The target was the AMP-binding enzyme C-terminal domain-containing protein from Geodermatophilus africanus.

Target sequence: MEGRADDVLRFPGVTLRPLTLRSVFVATPEVVEYQVRQTARGVHAAAVVAAALDRAGLADRLRTALAGAGLPDPVVTVETVTAVPVDARTGKAKRFLSLAPGTAS

Starting binder sequence: HIALGFFYLLNERGVPLPRSSEEAERLYREFLRFVRERYGEEFLRRVERLVRRAVREGRFSAEANSIHSALFEKFLRRLAAQ

Folding the sequences together gives this model.
């Protein structure tokens, strides 16, 4: 089941598919739910966890995935949170948030 | 009691109601077993506390919403894989 091209994170010169980052979270069983927010140099991840999370380890794996996708010197931060924001209309979390629509590729 | 209340709250998010209170109890026990097996006793106790509070208050807190929506989605996938 291939992902949706319209859900990509666009950086100058690099387009990242959410599947690349989703695979990291799937391999991190402590994370129950997450939201990834694009930043200018990478991403910020908010995670709801069932057990203690090695945040530095997760940040490292996310950084490696971004670098592998071609992002030079990516910056990743990770925090644990009690809840992630939900779409008021659907009640569901949007797991990947891009920068504002005017952002240059 | 708790099981039916939990499913009424999930129904507000589009999950069909169980056909009877007996089915609700069975599904709730199976859901809790799934959580125990996947995440352990400490997290199970947290999940149970959040359900009891949500049923008492008639709504999910933001924390409960994030946890239970994700957990029930995972539970349904496990059932479909059987």
């Amino acid at each position: 089941m291939e992902g949706r091209a319209d859900d990509v994170l666009r950086f100058p010169g690099v387009t990242l598919r959410p599947l690349t980052l989703r695979s990291v979270f799937v391999a991190t069983p402590e994370v129950v739910e997450y939201q990834v927010r694009q930043t200018a140099r990478g991403v910020h991840a908010a995670a709801v966890v069932a057990a203690a999370l090695d945040r530095a380890g997760l940040a490292d794996r996310l950084r490696t995935a971004l670098a592998g996708a071609g992002l030079p010197d990516p910056v990743v931060t990770v925090e644990t949170v009690t809840a992630v924001p939900v779409d008021a209309r659907t009640g569901k979390a949007k797991r990947f948030l891009s920068l504002a629509p005017g952002t240059a590729s | 009691h708790i099981a039916l209340g939990f499913f009424y709250l999930l129904n507000e998010r589009g999950v069909p109601l169980p056909r009877s209170s007996e089915e609700a109890e069975r599904l709730y026990r199976e859901f809790l077993r799934f959580v125990r097996e996947r995440y352990g006793e400490e997290f199970l106790r947290r999940v149970e506390r959040l359900v009891r509070r949500a049923v008492r208050e008639g709504r999910f807190s933001a924390e409960a919403n994030s946890i239970h929506s994700a957990l029930f989605e995972k539970f349904l996938r496990r059932l479909a894989a059987q």

All structures and effects on binding described here were computed, not measured in an experiment.

## Design 1: E63F/S66R/I67V

The model predicted greatly impaired binding for E63F/S66R/I67V relative to the starting binder, which served as the reference (the best design so far). All three positions lay on binder helix 4. In the reference, E63 grazed target T82 and A83, I67 packed against target V48, and S66 rested on target A83 while hydrogen bonding to the backbone of V84. The variant could not be placed with confidence. Larger side chains at 63 and 66 may have crowded this loop, but no single replacement could be blamed.

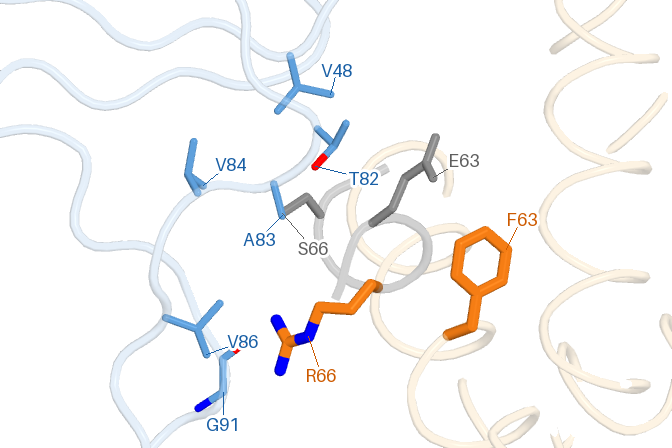
S66R and E63F overlaid on the earlier pose near target T82, A83 and V84, with old side chains in gray, new ones in orange and target residues in blue. Dashes in these pictures mark polar contacts in a single prediction; only those that persist from model to model count as bonds in the text.

## Design 2: S66Q

Predicted affinity was severely compromised by S66Q. Serine's short hydroxyl side chain had suited a position lying against target A83 and the V84 backbone. Glutamine can also form hydrogen bonds, but reaches much farther, and no reliable pose emerged. This single replacement suggested that the site needed a small residue as well as a polar one.

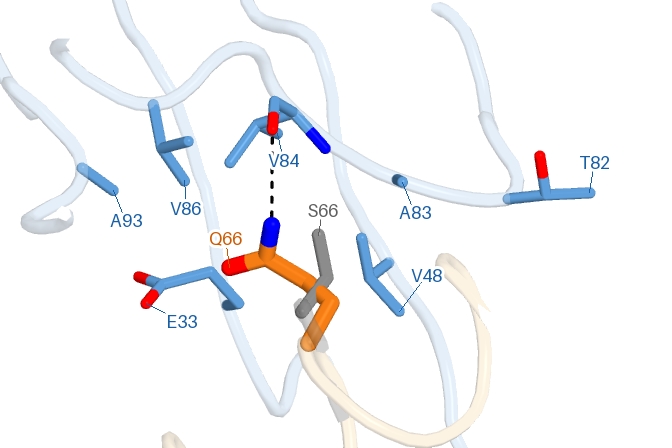
S66Q beside target E33, V48, A83 and V84.

## Design 3: E63L

The binder with E63L was predicted to underperform the reference by a wide margin. E63 had only brushed target T82 and A83, yet with leucine the model found no convincing complex. Such slight contacts did not explain the loss. One possibility was that a charged side chain suited this partly exposed position better than a hydrophobic one.

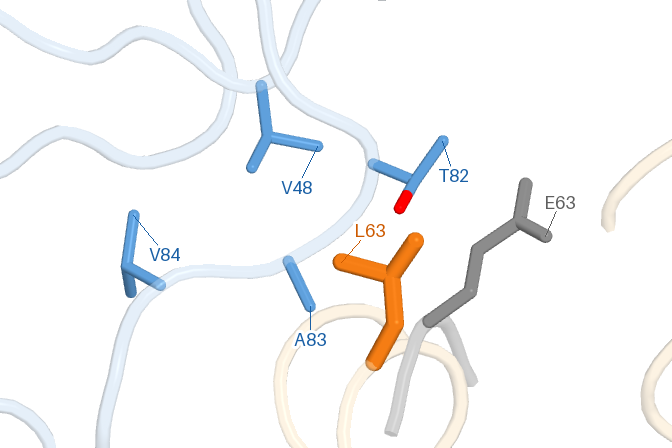
E63L superimposed on the earlier pose, near target V48, T82, A83 and V84.

## Design 4: E12P

Under E12P, modelled binding was better. E12, on binder helix 1, had no stable contact with the target, and proline only grazed target R89. Farther away, binder N65 began to pack against target V86. Proline restricts the backbone, so the benefit may have been indirect, through a small change in how the binder sat against this target loop. The design became the reference.

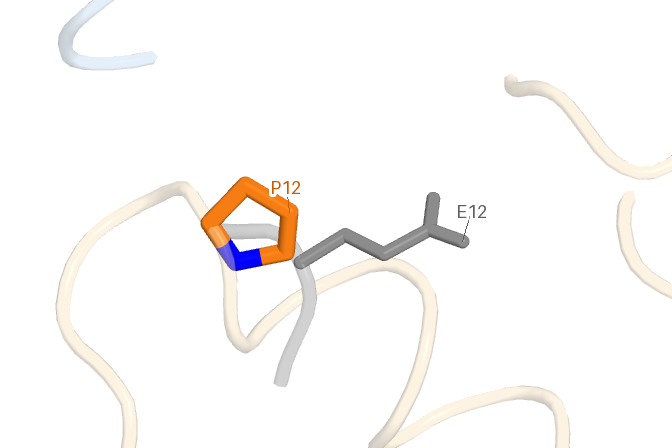
E12P, with no target residue near enough to be shown.

## Design 5: R13L/S66L/K74L

The model indicated strongly impaired binding for R13L/S66L/K74L. Binder R13 had packed against target T90 and G91, while S66 and K74 had hydrogen bonded to the backbones of target V84 and V32, respectively. Leucine's side chain cannot form such bonds, and the variant had no dependable pose. Losing polar partners for the target backbone was a plausible cause, though the replacements were not tested separately.

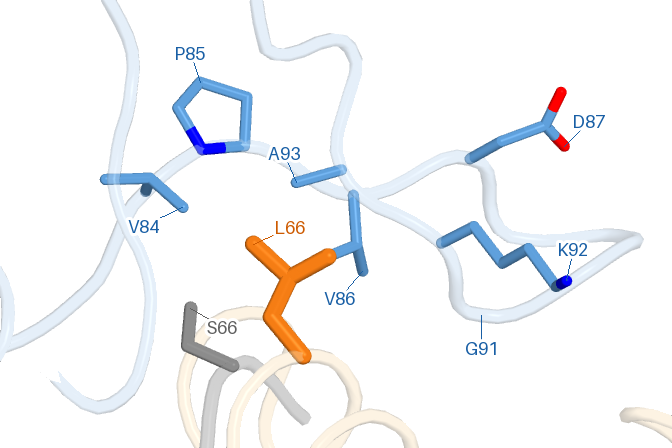
S66L overlaid on the earlier pose, near target V84, V86, G91 and A93.

## Design 6: Y39D

With Y39D, computed affinity fell sharply. Y39, on binder helix 2, had packed against target V32 and A50, a nonpolar patch well suited to an aromatic ring. Aspartate is short and charged, and would be costly to bury there. No confident pose remained, which suggested that covering this patch was central to the interface.

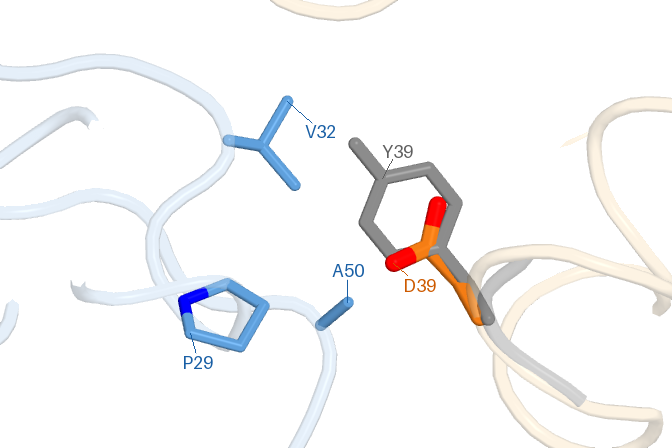
Y39D set into the earlier pose, beside target P29, V32 and A50.

## Design 7: A70G/K74R

The binder carrying A70G/K74R was expected to outbind the reference. A70 had packed against target V32 and E33, whereas G70 hydrogen bonded to E33 through its backbone. R74 kept the lysine's bond to the target V32 backbone and also packed against that residue. Binder S69 gained hydrogen bonds to target E33 and the A93 backbone, although binder I67 lost its packing on target V48.

Removing the alanine methyl may have let helix 4 approach E33 more closely, but the gain could be credited only to the pair. Both replacements joined E12P in the reference.

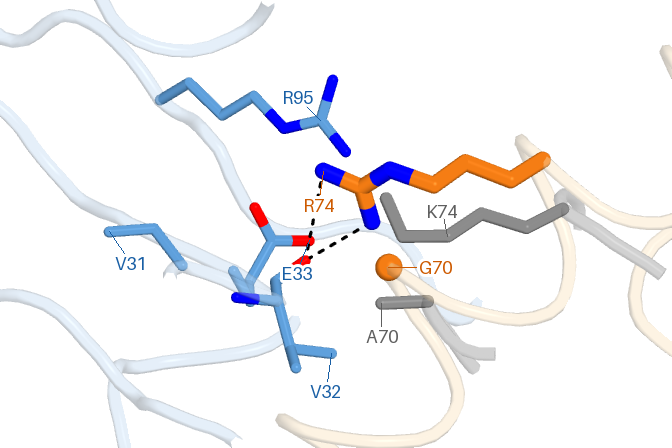
A70G and K74R with target V31, V32, E33 and R95.

## Design 8: S66N/L71T

Under S66N/L71T, predicted binding was far worse. N66 kept serine's contacts with target V48, A83 and the V84 backbone and added packing on E33, but T71 barely reached target V32, against which leucine had packed. Binder Y39 and F43 also lost their packing on V32, and S69 lost its bond to target E33. New contacts, including hydrogen bonds from binder Y39 and N65 to the backbones of target P29 and G91, did not compensate. Either the larger residue at 66 or the smaller, more polar one at 71 could have loosened the packing around V32.

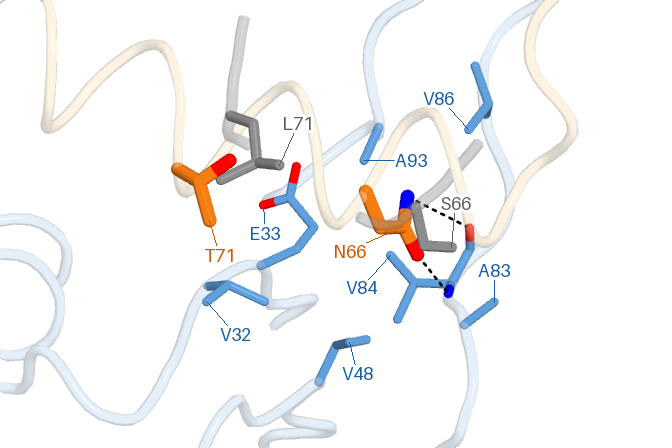
S66N and L71T among target V32, E33, V48, A83 and V84.

## Design 9: R38N/N65R/E73F

The model output for R38N/N65R/E73F was heavily impaired binding. Binder position 38 had no lasting target contact in either form, and R65 packed on target V86 as asparagine had. F73 only skimmed target R95, with which E73 had formed a salt bridge. Binder F43 came off target V32, and binder R46 and S69 lost their bonds to the backbones of target V49 and A93. Binder Y39 and R74 found new backbone partners at target P29, F25 and V26, suggesting a shifted, poorer fit.

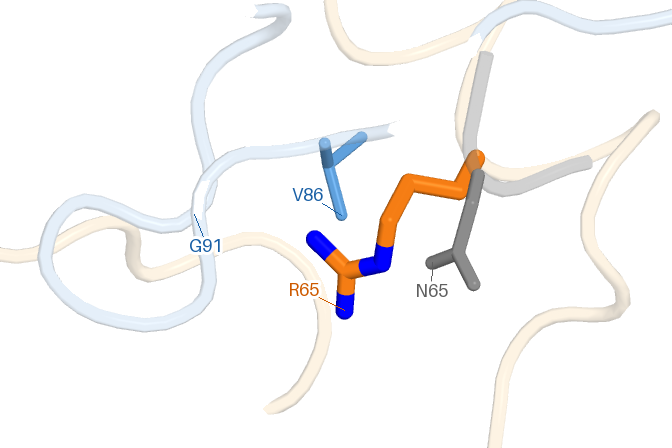
N65R next to target V86 and G91.

## Design 10: N65M/R74W

Expected affinity was badly compromised with N65M/R74W. Binder N65 had packed on target V86, and R74 had both lain against target V32 and hydrogen bonded to its backbone. The variant's placement was too uncertain to assign contacts. A rigid tryptophan may have been unable to follow arginine's flexible path, but methionine's share in the loss remained unknown.

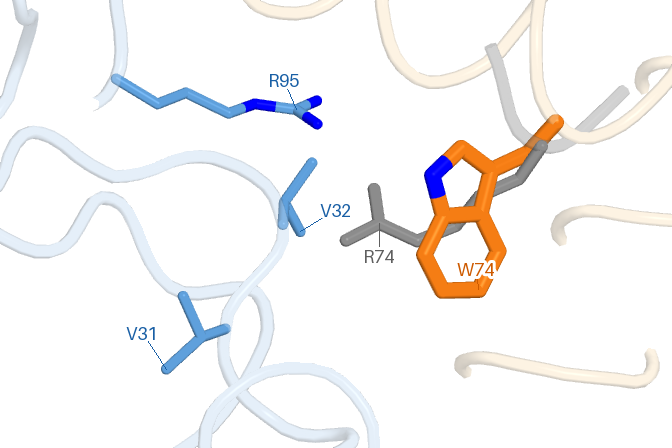
R74W overlaid on the earlier pose, near target V31, V32 and R95.

## Design 11: R13K/E63D/S69T

The R13K/E63D/S69T binder fell far short of the reference in the prediction. K13 grazed only target G91, where arginine had also reached T90, and the shorter D63 reduced packing on target T82 to a light touch. T69 lost serine's hydrogen bonds to target E33 and the A93 backbone, perhaps because its extra methyl hindered a close approach.

Binder F43, R46 and N65 also lost their contacts with target V32, V49 and V86, respectively. New backbone bonds to target P29 and F25 echoed design 9, so even these conservative replacements seemed to have displaced the binder.

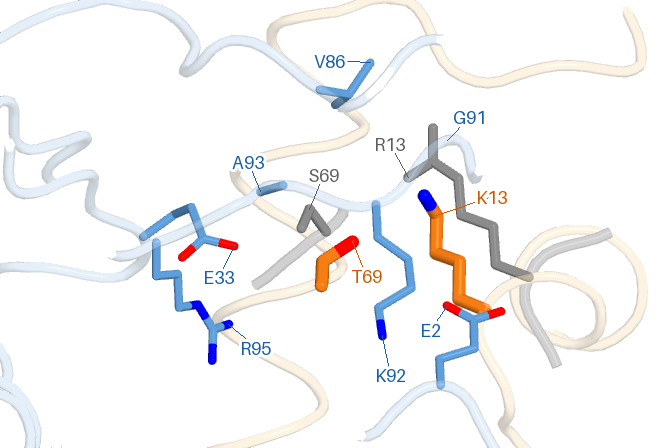
S69T and R13K with target residues including E33, G91, A93 and R95.

## Design 12: Y39R/E63D/R74N

Under Y39R/E63D/R74N, computed binding was much worse. The replacements put a charge where Y39 had covered target V32 and A50, shortened the side chain resting on target T82, and removed the arginine that had reached the V32 backbone. No trustworthy pose resulted. This agreed with design 6 in suggesting that charge suited position 39 poorly, although the other replacements may have contributed.

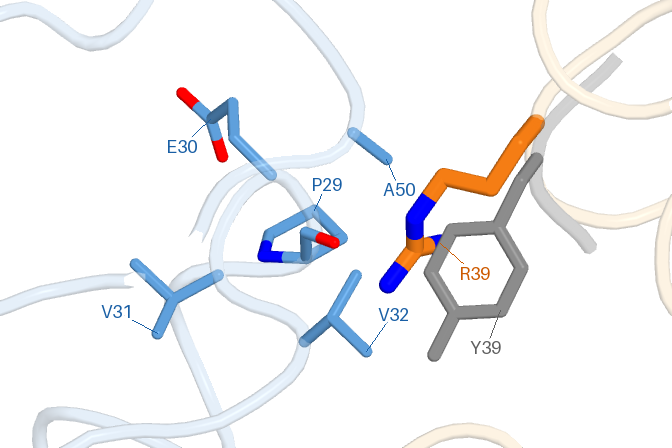
Y39R superimposed on the earlier pose, near target P29, V32 and A50.

## Design 13: F43L/A62G/S66D

The model predicted severely impaired binding for F43L/A62G/S66D and could not settle on a pose. F43, on binder helix 3, had shared target V32 and A50 with Y39, and leucine offered less surface to cover them. A62 had only grazed target A83, but glycine there could have weakened the helix. Aspartate at 66 brought a negative charge and, at neutral pH, no side-chain donor for the target V84 backbone. Any of these might have mattered.

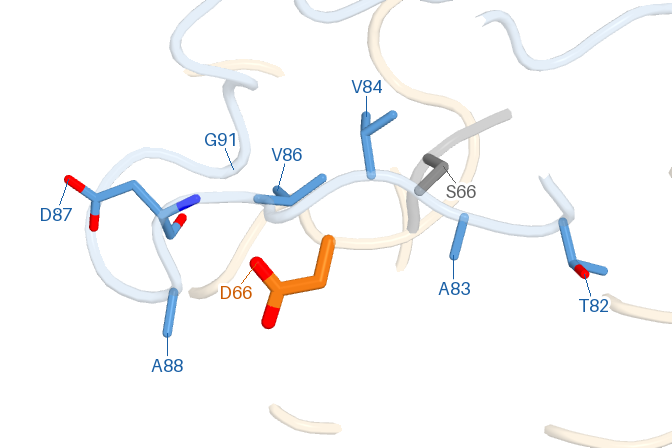
S66D set into the earlier pose, near target T82, A83, V84 and V86.

## Design 14: A62D/H68L/L71I

Predicted affinity improved with A62D/H68L/L71I. D62 brushed target A83 as alanine had, position 68 still made no steady target contact, and I71 preserved the hydrophobic packing on target V32. Meanwhile, binder E73 lost its salt bridge with target R95, and binder S69 and R74 lost their bonds to the backbones of target A93 and V32.

The contacts therefore did not explain the gain, which may have reflected a better fit of isoleucine or better packing within the binder. All three replacements were carried into the reference.

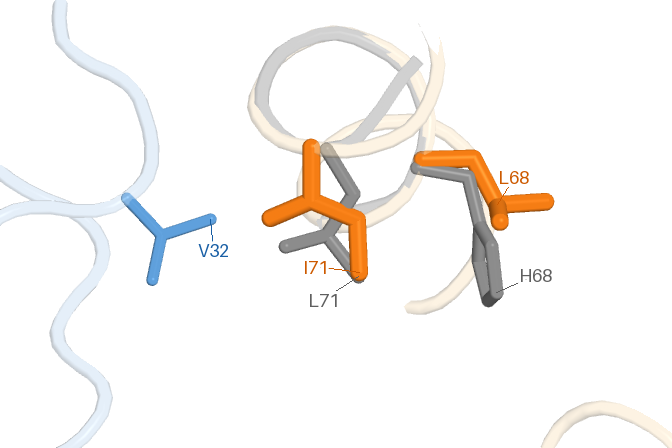
L71I and H68L, shown with target V32.

## Design 15: F43E/G70A

The binder with F43E/G70A was predicted to bind far less well than the reference, and its position on the target was unresolved. Glutamate replaced the ring that had packed on target V32 and A50, while alanine restored a methyl where G70 had lightly touched target V32, E33 and R95. Earlier designs had accommodated A70, so a charge against the nonpolar patch was the likelier cause, though this was not isolated.

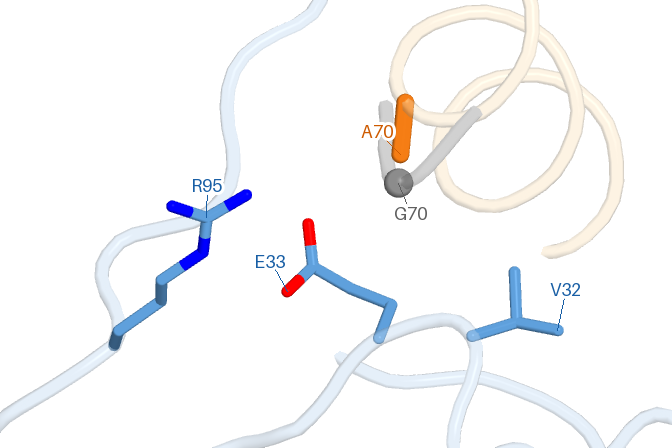
G70A overlaid on the earlier pose, beside target V32, E33 and R95.

## Design 16: F43H/L44A/N65R

Under F43H/L44A/N65R, modelled binding was far worse, with no credible pose. Histidine offered target V32 and A50 a smaller, more polar ring than phenylalanine. L44 had no consistent target contact, but alanine may have weakened the binder's own packing. Arginine replaced the N65 that had rested on target V86, as in design 9. Their separate effects could not be distinguished.

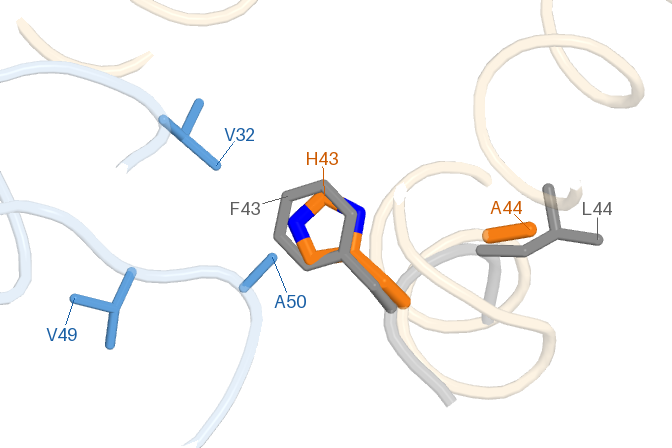
F43H and L44A superimposed on the earlier pose, near target V32, V49 and A50.

## Final design and the target's preferences

Design 14 was the best overall, combining E12P/A62D/H68L/A70G/L71I/K74R. It had a confidently modelled interface and was predicted to bind far better than the starting binder.

Final binder sequence: HIALGFFYLLNPRGVPLPRSSEEAERLYREFLRFVRERYGEEFLRRVERLVRRAVREGRFSDEANSILSGIFERFLRRLAAQ

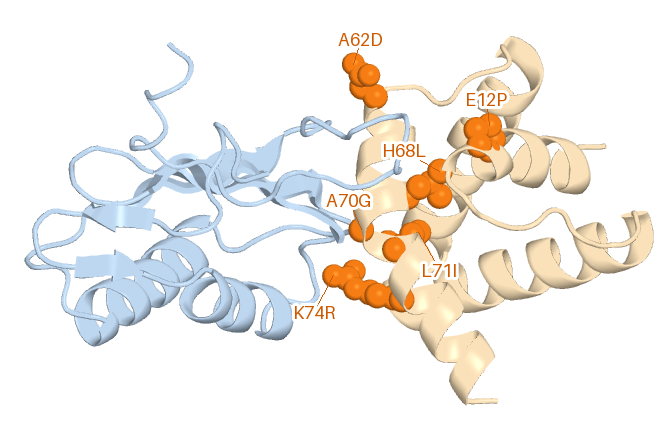
The final complex, with the target in pale blue, the binder in pale orange and side chains that differ from the start as orange spheres.

The predictions favored hydrophobic cover for target V32 and A50, with aromatic residues at binder 39 and 43, and isoleucine or leucine at 71 against V32. Along helix 4 they favored small residues: S66 bonding to the target V84 backbone, S69 bonding to target E33 and packing on V86 and K92, and G70, introduced together with R74. Binder R46 at the target V49 backbone, N65 on target V86 and R13 on target T90 and G91 completed the interface. Proline at 12 helped despite scarcely meeting the target.

The clearest things to avoid, each tested alone, were aspartate at 39, glutamine at 66 and leucine at 63. Every design that altered F43, N65 or S66 fared far worse, though mostly alongside other replacements. Extra hydrogen bonds did not rescue designs that lost packing on target V32, whereas the best design kept that packing and did without the salt bridge to target R95.